Scientist: Which surface of the target does this binder cover?

Colleague: A helix and neighbouring loops, where hydrophobic side chains lie among charged ones, on the tRNA threonylcarbamoyladenosine biosynthesis protein TsaE from unclassified Candidatus Arthromitus. Nothing here is measured: structures and binding effects are all computed predictions.

Scientist: The target sequence is: MKDILKINNINETINIGKLIGKNLNKSITIALDGDIGCGKTQLTKGIALGLNIKDNITSPTFNLINEYYDGTLPLYHFDVYRLNSIDELFLIGFDDYIKSDGVRIIEWASNVKEALPLDTNFINIFKLPSNNNERIIEFNFNNEYEDILTKILNDFKKEI

The starting design, a 72-residue minibinder, is: SYPKSLEEVKAEIPKARKELDEKVAEYKEAKKKAEEDPGDKEKAEEAKIARRMARMHLQDLISLEFLHDLLQ

In silico complex, binder last:
């Protein structure tokens, strides 16, 4: 299922993330892509809020993976910006995390696209040239998550 | 000890990348040998050691790159 949302400010990025996290009840892999400063980590903060995670979410620039277990599902937050190869990704145990129950969020996932599971769901965030506060969020979710995504998007539109 | 300068960090990054690439190549060869002989416990252990060594070099490189960003 492909769909697009226009986002007017960073709080809306967090709010759509929160709706995603609230509606997750099983393991999922989400690939997050977009330019620096587009809102990837803010979307991840929203998802963590929706999962009832109490910890502060930061980009795992140094350790590549942060793990959070205090919510409704485990959250595995990856930042692969600095990785240059698939071999490096497997050195950090990515294949083990893919087998684990929980929510996997991979920032800069285009760097490792060929290693992503076939059931990976994609979120792309684009800046709009005409307005620095506006974003376009593009969703490309596989068929088994279409009902969840439809609910999330409808709930977001009701809140605007 | 005194922290590294920006110039020192810049010079170390290419060396750390080269060491990582060499360790990754060693791991890939050890992994291939272990896969070709699945019952050989020594080859399986050598592949695990090589993976751990390559991961250590990856962490070193990422630490240097992070420090480089901080010093700019």
């Amino acid at each position: 299922m492909k769909d697009i949302l226009k986002i007017n400010n960073i709080n809306e990025t967090i709010n759509i993330g929160k709706l995603i996290g609230k509606n997750l009840n099983k393991s999922i892999t989400i690939a997050l892509d977009g330019d620096i400063g587009c809102g990837k980590t803010q979307l991840t903060k929203g998802i963590a809020l929706g999962l009832n995670i109490k910890d502060n979410i930061t980009s795992p620039t140094f350790n590549l993976i942060n793990e959070y277990y205090d919510g409704t599902l485990p959250l595995y937050h990856f930042d692969v910006y600095r990785l240059n190869s698939i071999d490096e990704l497997f050195l950090i145990g990515f294949d083990d995390y893919i087998k684990s129950d929980g929510v996997r969020i991979i920032e800069w996932a285009s760097n490792v696209k060929e290693a992503l599971p076939l059931d990976t769901n994609f979120i792309n965030i684009f800046k709009l040239p005409s307005n620095n506060n506006e974003r376009i969020i593009e969703f490309n979710f596989n068929n088994e998550y279409e009902d969840i995504l439809t609910k999330i998007l409808n709930d977001f539109k009701k809140e605007i | 000890s005194y922290p590294k300068s920006l110039e020192e960090v810049k010079a170390e990054i290419p060396k750390a990348r080269k060491e990582l690439d060499e360790k990754v190549a060693e791991y890939k060869e050890a992994k291939k040998k272990a896969e070709e002989d699945p019952g050989d416990k020594e080859k399986a252990e050598e592949a695990k050691i090589a993976r751990r060594m390559a991961r250590m070099h990856l962490q070193d490189l990422i630490s240097l790159e992070f420090l480089h960003d901080l010093l700019q």

How do they meet?

Colleague: The binder's first helix pairs R17 and K28 with target E88 and D87. Binder Y27, R51, A54 and L58 surround target L91. Further along the second helix, I62 and F66 lie against target F62, and D69 pairs with target R82. This design is our first incumbent, the one to beat.

Scientist: Would R55N with F66M count as affinity-maturing?

Colleague: No, predicted affinity stays flat. Binder R55 rests on target I92, whereas the shorter asparagine only grazes L91 and I92. Methionine, still hydrophobic, keeps the contact with target F62. The incumbent stays.

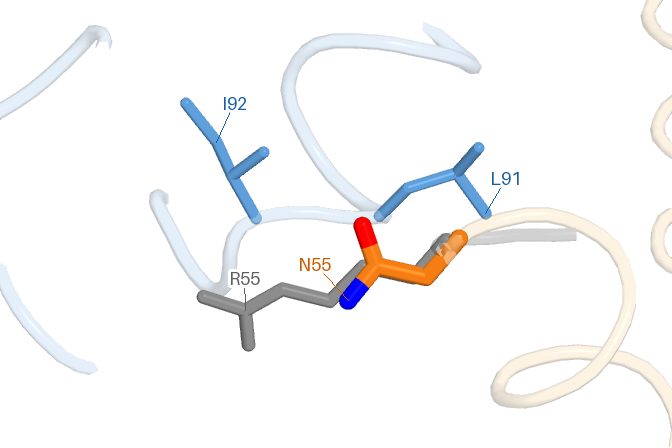
R55N beside target L91 and I92, with the old side chain gray, the new one orange and target residues blue. Here and below, any dashes link polar atoms that lie close in one sampled model; some don't hold up in repeat predictions, and the text doesn't count them.

Scientist: Is the E65A mutant better, worse or the same as the incumbent?

Colleague: About the same, by prediction, so it isn't kept. In the second helix, the glutamate hardly reaches target R82, while alanine sits against it. The charge seems to contribute little in this design.

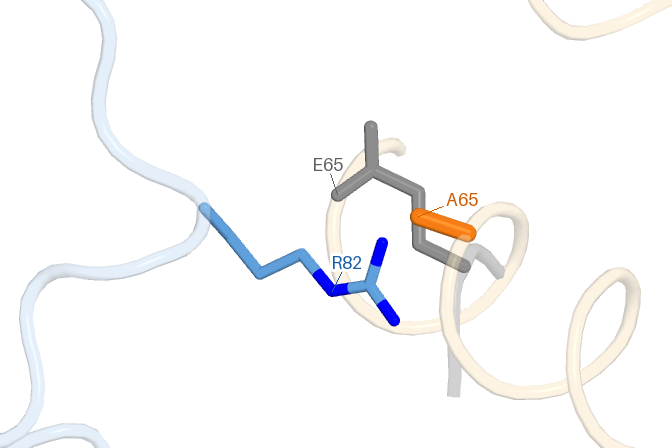
E65A beside target R82.

Scientist: What's the binding verdict on R51V?

Colleague: Unfavorable: weaker predicted binding. The arginine lies against target L91, but the mutant cannot be placed reliably on the target, so there are no new contacts to explain the loss.

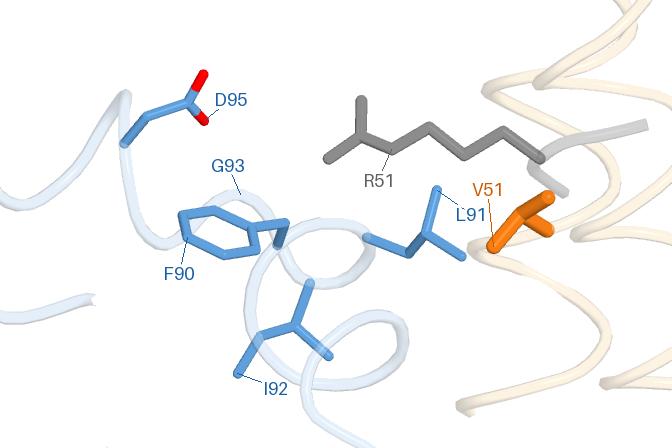
R51V with target F90, L91, I92 and D95.

Scientist: True or false: F66R costs some binding.

Colleague: False; modelled binding is retained, though the swap isn't adopted. Arginine still leans on target F62, plausibly through its long carbon stem. Binder R55 gains a hydrogen bond to target L91's backbone, while binder I62 loses target L64.

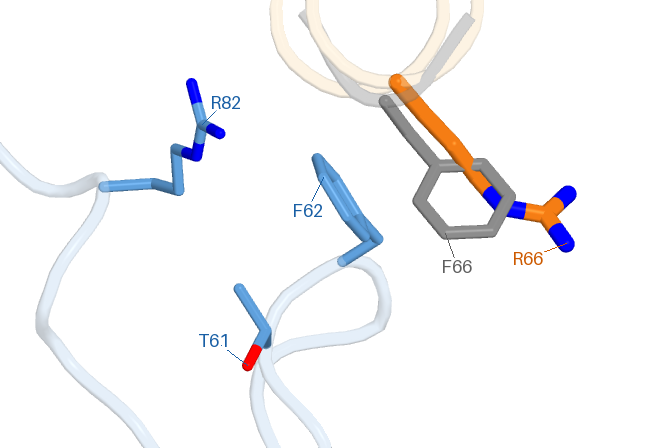
F66R with target T61, F62 and R82.

Scientist: What is the expected outcome of I62V?

Colleague: Probably unchanged binding, so I62 stays. Valine, a carbon smaller, keeps target L64 and R82 but loses F62. A new salt bridge from binder R51 to target D95 may compensate.

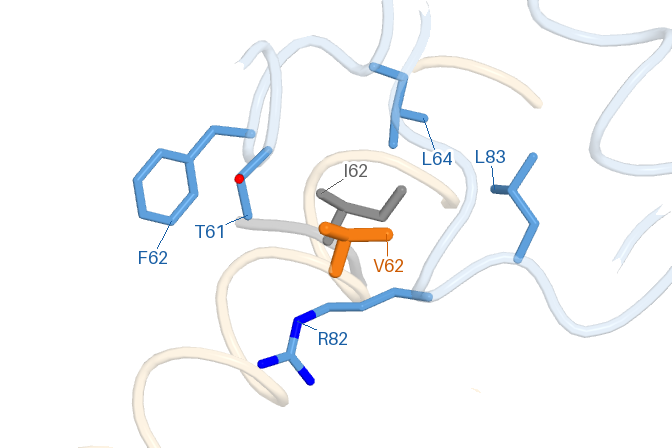
I62V with target F62, L64 and R82.

Scientist: Does F66I mature affinity?

Colleague: Yes, predicted affinity rises, and this mutant becomes the incumbent. The ring lies on target F62, whereas isoleucine settles against R82. Binder Q59 now meets target F62, and binder R51 hydrogen-bonds to target L91's backbone. A compact, branched hydrophobe may let the whole second helix seat better.

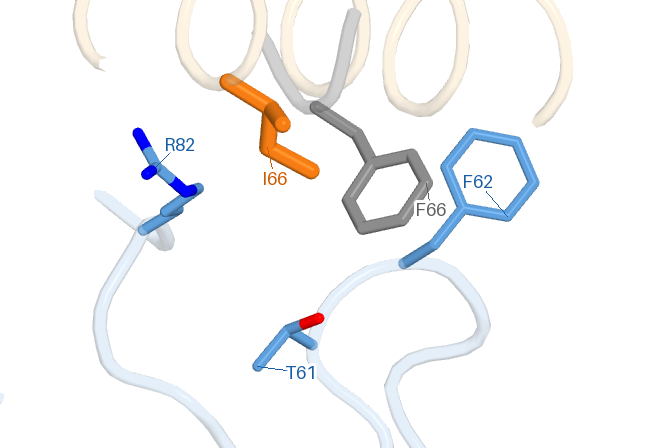
F66I with target T61, F62 and R82.

Scientist: Is V24I with E65D better, worse or the same?

Colleague: Better in the prediction, and both swaps carry forward. In the first helix, valine contacts target D87, and the longer isoleucine reaches L91 too. Binder E65, which in the incumbent forms a salt bridge with target R82, gives way to an aspartate that simply rests there. Binder L20 gains target E88, while R51 stops nestling against target L91. Extra hydrophobic reach could explain the gain, but neither swap can be credited alone.

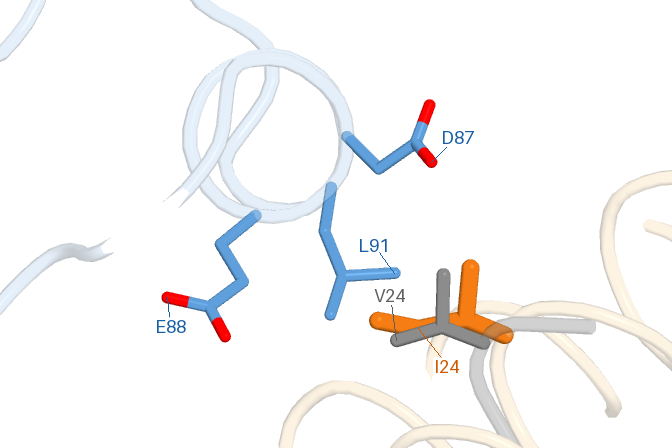
V24I with target D87, E88 and L91.

Scientist: What's the verdict on R51S with D65E?

Colleague: Unfavorable: computed binding weakens. Arginine hydrogen-bonds to the backbone of target F90 and L91, while serine merely brushes L91. The glutamate makes little contact with target R82, and binder R55 shifts from target I92 to L91. Losing arginine's reach is a plausible cause, though the swaps aren't separated here.

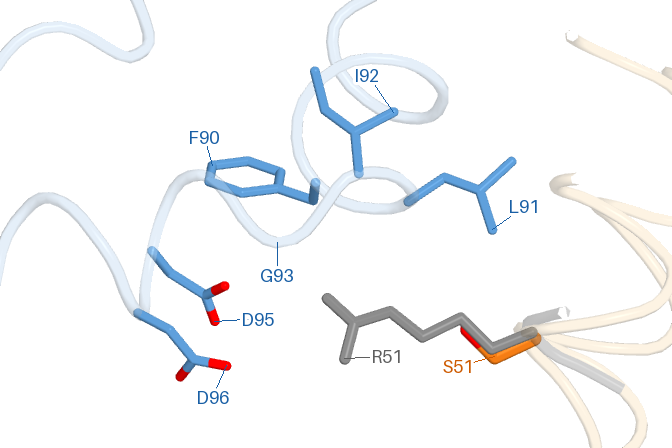
R51S with target F90, L91, D95 and D96.

Scientist: True or false: I66D gives up some binding.

Colleague: True, binding is predicted to fall. Isoleucine here touches target F62 and R82. Aspartate trades that for a salt bridge with R82, and binder R55 loses target I92. The ion pair may not repay the lost nonpolar contact and the cost of stripping water from a carboxylate.

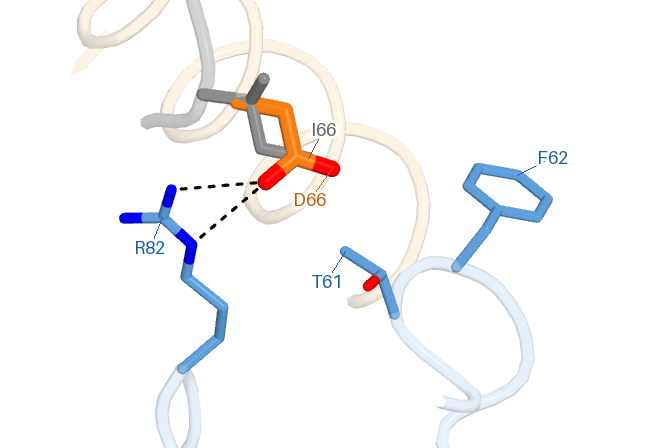
I66D with target T61, F62 and R82.

Scientist: What should we expect from A54G?

Colleague: Probably improved binding, making this the incumbent. The second-helix alanine presses on target L91, which glycine scarcely meets. Elsewhere, binder K31 gains a salt bridge to target D95, and binder R55 a hydrogen bond to target N63's backbone. Binder R51 lies against target L91 again but gives up its backbone bonds to F90 and L91, and binder R17 loses target N84. Glycine usually destabilizes a helix, but removing the methyl may give neighbouring side chains room to settle.

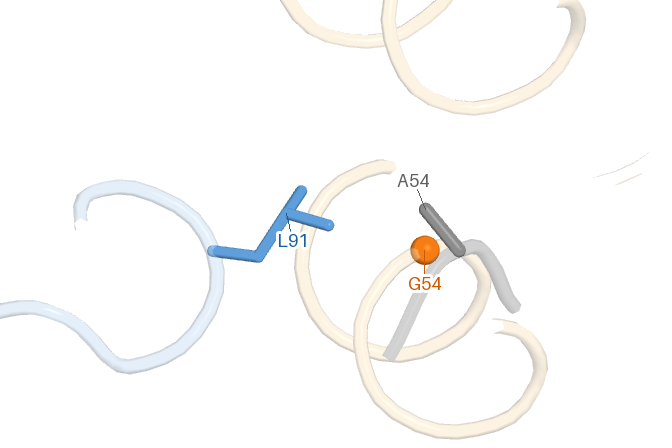
A54G beside target L91.

Scientist: Would R55K be an affinity-maturing swap?

Colleague: No, modelled affinity holds level, and R55 stays. Lysine keeps the contact with target I92 but lacks the bond to N63's backbone, suggesting that bond matters little by itself.

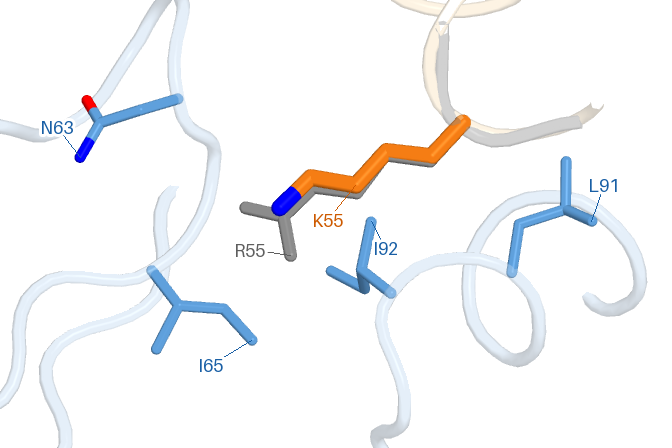
R55K with target N63, I65, L91 and I92.

Scientist: How does I24N compare with the incumbent?

Colleague: Far worse, by prediction. Asparagine still contacts target D87 and L91 and even adds a hydrogen bond to D87's backbone, while binder R55 loses its bond to target N63. Those changes hardly explain so large a drop. Burying a polar amide against leucine may be the real cost.

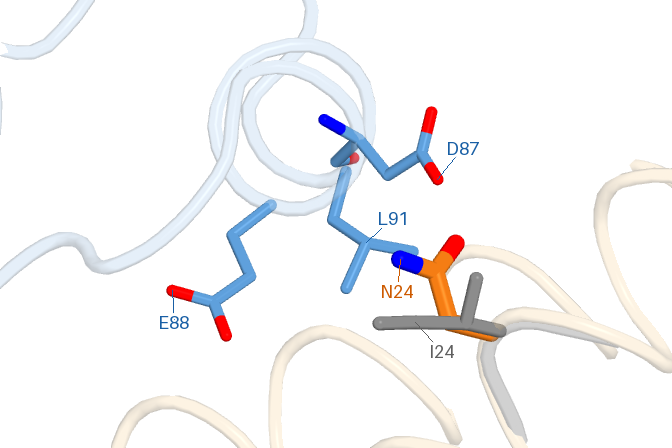
I24N with target D87, E88 and L91.

Scientist: And the binding verdict on L20F?

Colleague: Strongly unfavorable: much weaker predicted binding. This first-helix leucine sits against target E88, and phenylalanine extends to L91 as well. However, binder K31 loses its bridge to target D95, and binder R55 its bond to target N63. The bulky ring may wedge the partners out of position.

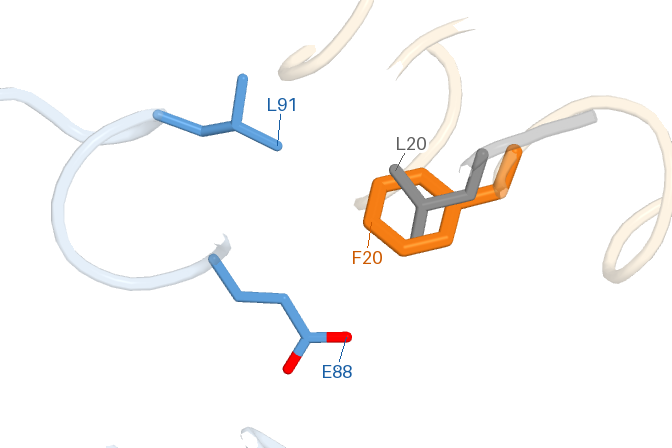
L20F with target E88 and L91.

Scientist: True or false: D69K sacrifices binding.

Colleague: True, computed binding drops. Near the end of the second helix, aspartate forms a salt bridge with target R82. Lysine puts a positive charge beside that arginine, presumably turning attraction into repulsion.

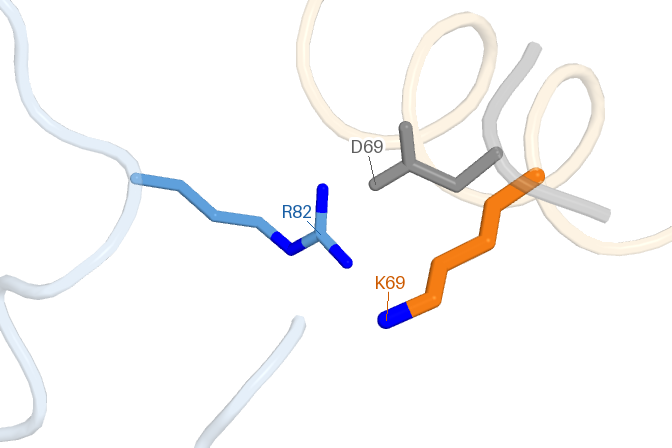
D69K beside target R82.

Scientist: What outcome is expected for R51E?

Colleague: Probably diminished binding. In the incumbent, arginine lies along target L91 and pairs with D96. Glutamate only skims target F90, L91 and G93, and binder R55 loses its bond to target N63. An acid probably suits this acidic edge poorly.

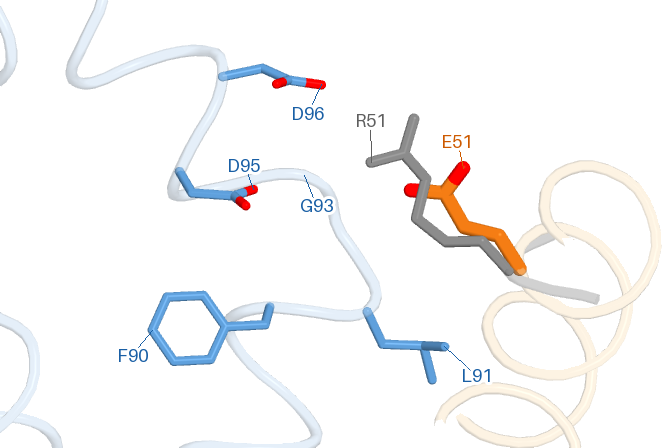
R51E with target F90, L91, G93, D95 and D96.

Scientist: Would I66D mature affinity now that the binder carries G54?

Colleague: No, it again erodes predicted affinity. Isoleucine's contact with target R82 becomes a salt bridge, and the backbone of binder D65 gains a hydrogen bond to the same arginine. These polar links apparently cannot replace the hydrophobic side chain.

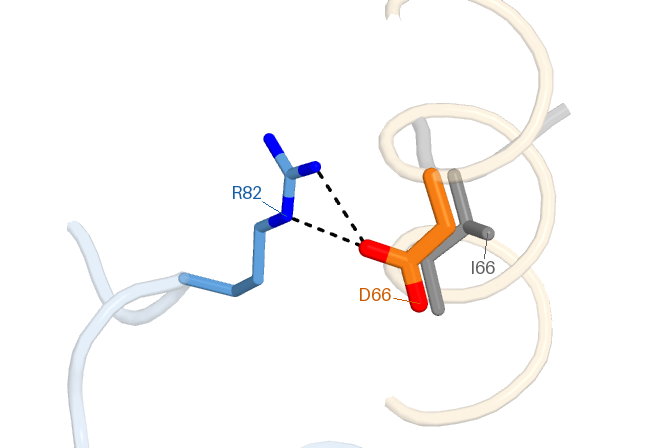
I66D beside target R82.

Scientist: Which design comes out best overall?

Colleague: The one carrying V24I, A54G, E65D and F66I. It is predicted to bind far better than the start, with a confidently modelled interface. Its sequence is: SYPKSLEEVKAEIPKARKELDEKIAEYKEAKKKAEEDPGDKEKAEEAKIARRMGRMHLQDLISLDILHDLLQ

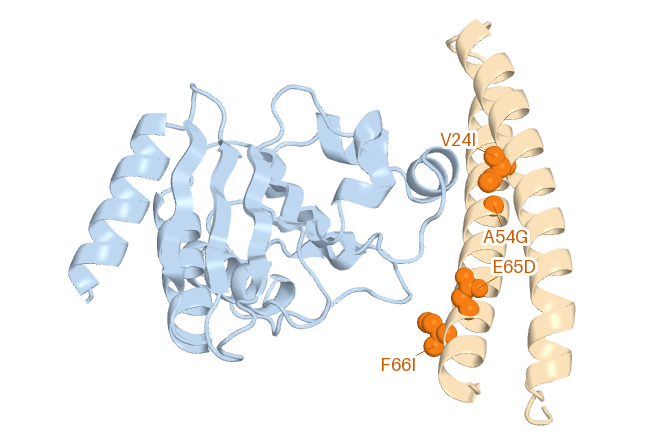
The final complex, with the target pale blue, the binder pale orange and side chains that differ from the start as orange spheres.

Scientist: So what does this target want from a binder?

Colleague: The predictions favor a close but uncrowded nonpolar fit around target L91, supplied by binder I24, Y27, L58 and the stem of R51. Beside these, they prefer glycine to alanine at 54 and leucine to phenylalanine at 20.

They also favor positive side chains facing the target's acids: binder R17, K28, K31 and R51 pair with target E88, D87, D95 and D96, respectively. Every mutant replacing R51 fares worse, whereas the case for the other three, and for Y27 and L58, rests on contacts alone. Binder position 55 is more forgiving.

Over target F62, L64 and R82, the favored binder has Q59, a branched hydrophobe at 62, isoleucine at 66 and an acid at 69. The things to avoid are a polar amide at 24, a bulky ring at 20, aspartate at 66 and charge reversal at 51 or 69. Here, a hydrogen bond or salt bridge gained by giving up a well-placed isoleucine is predicted to be a poor trade.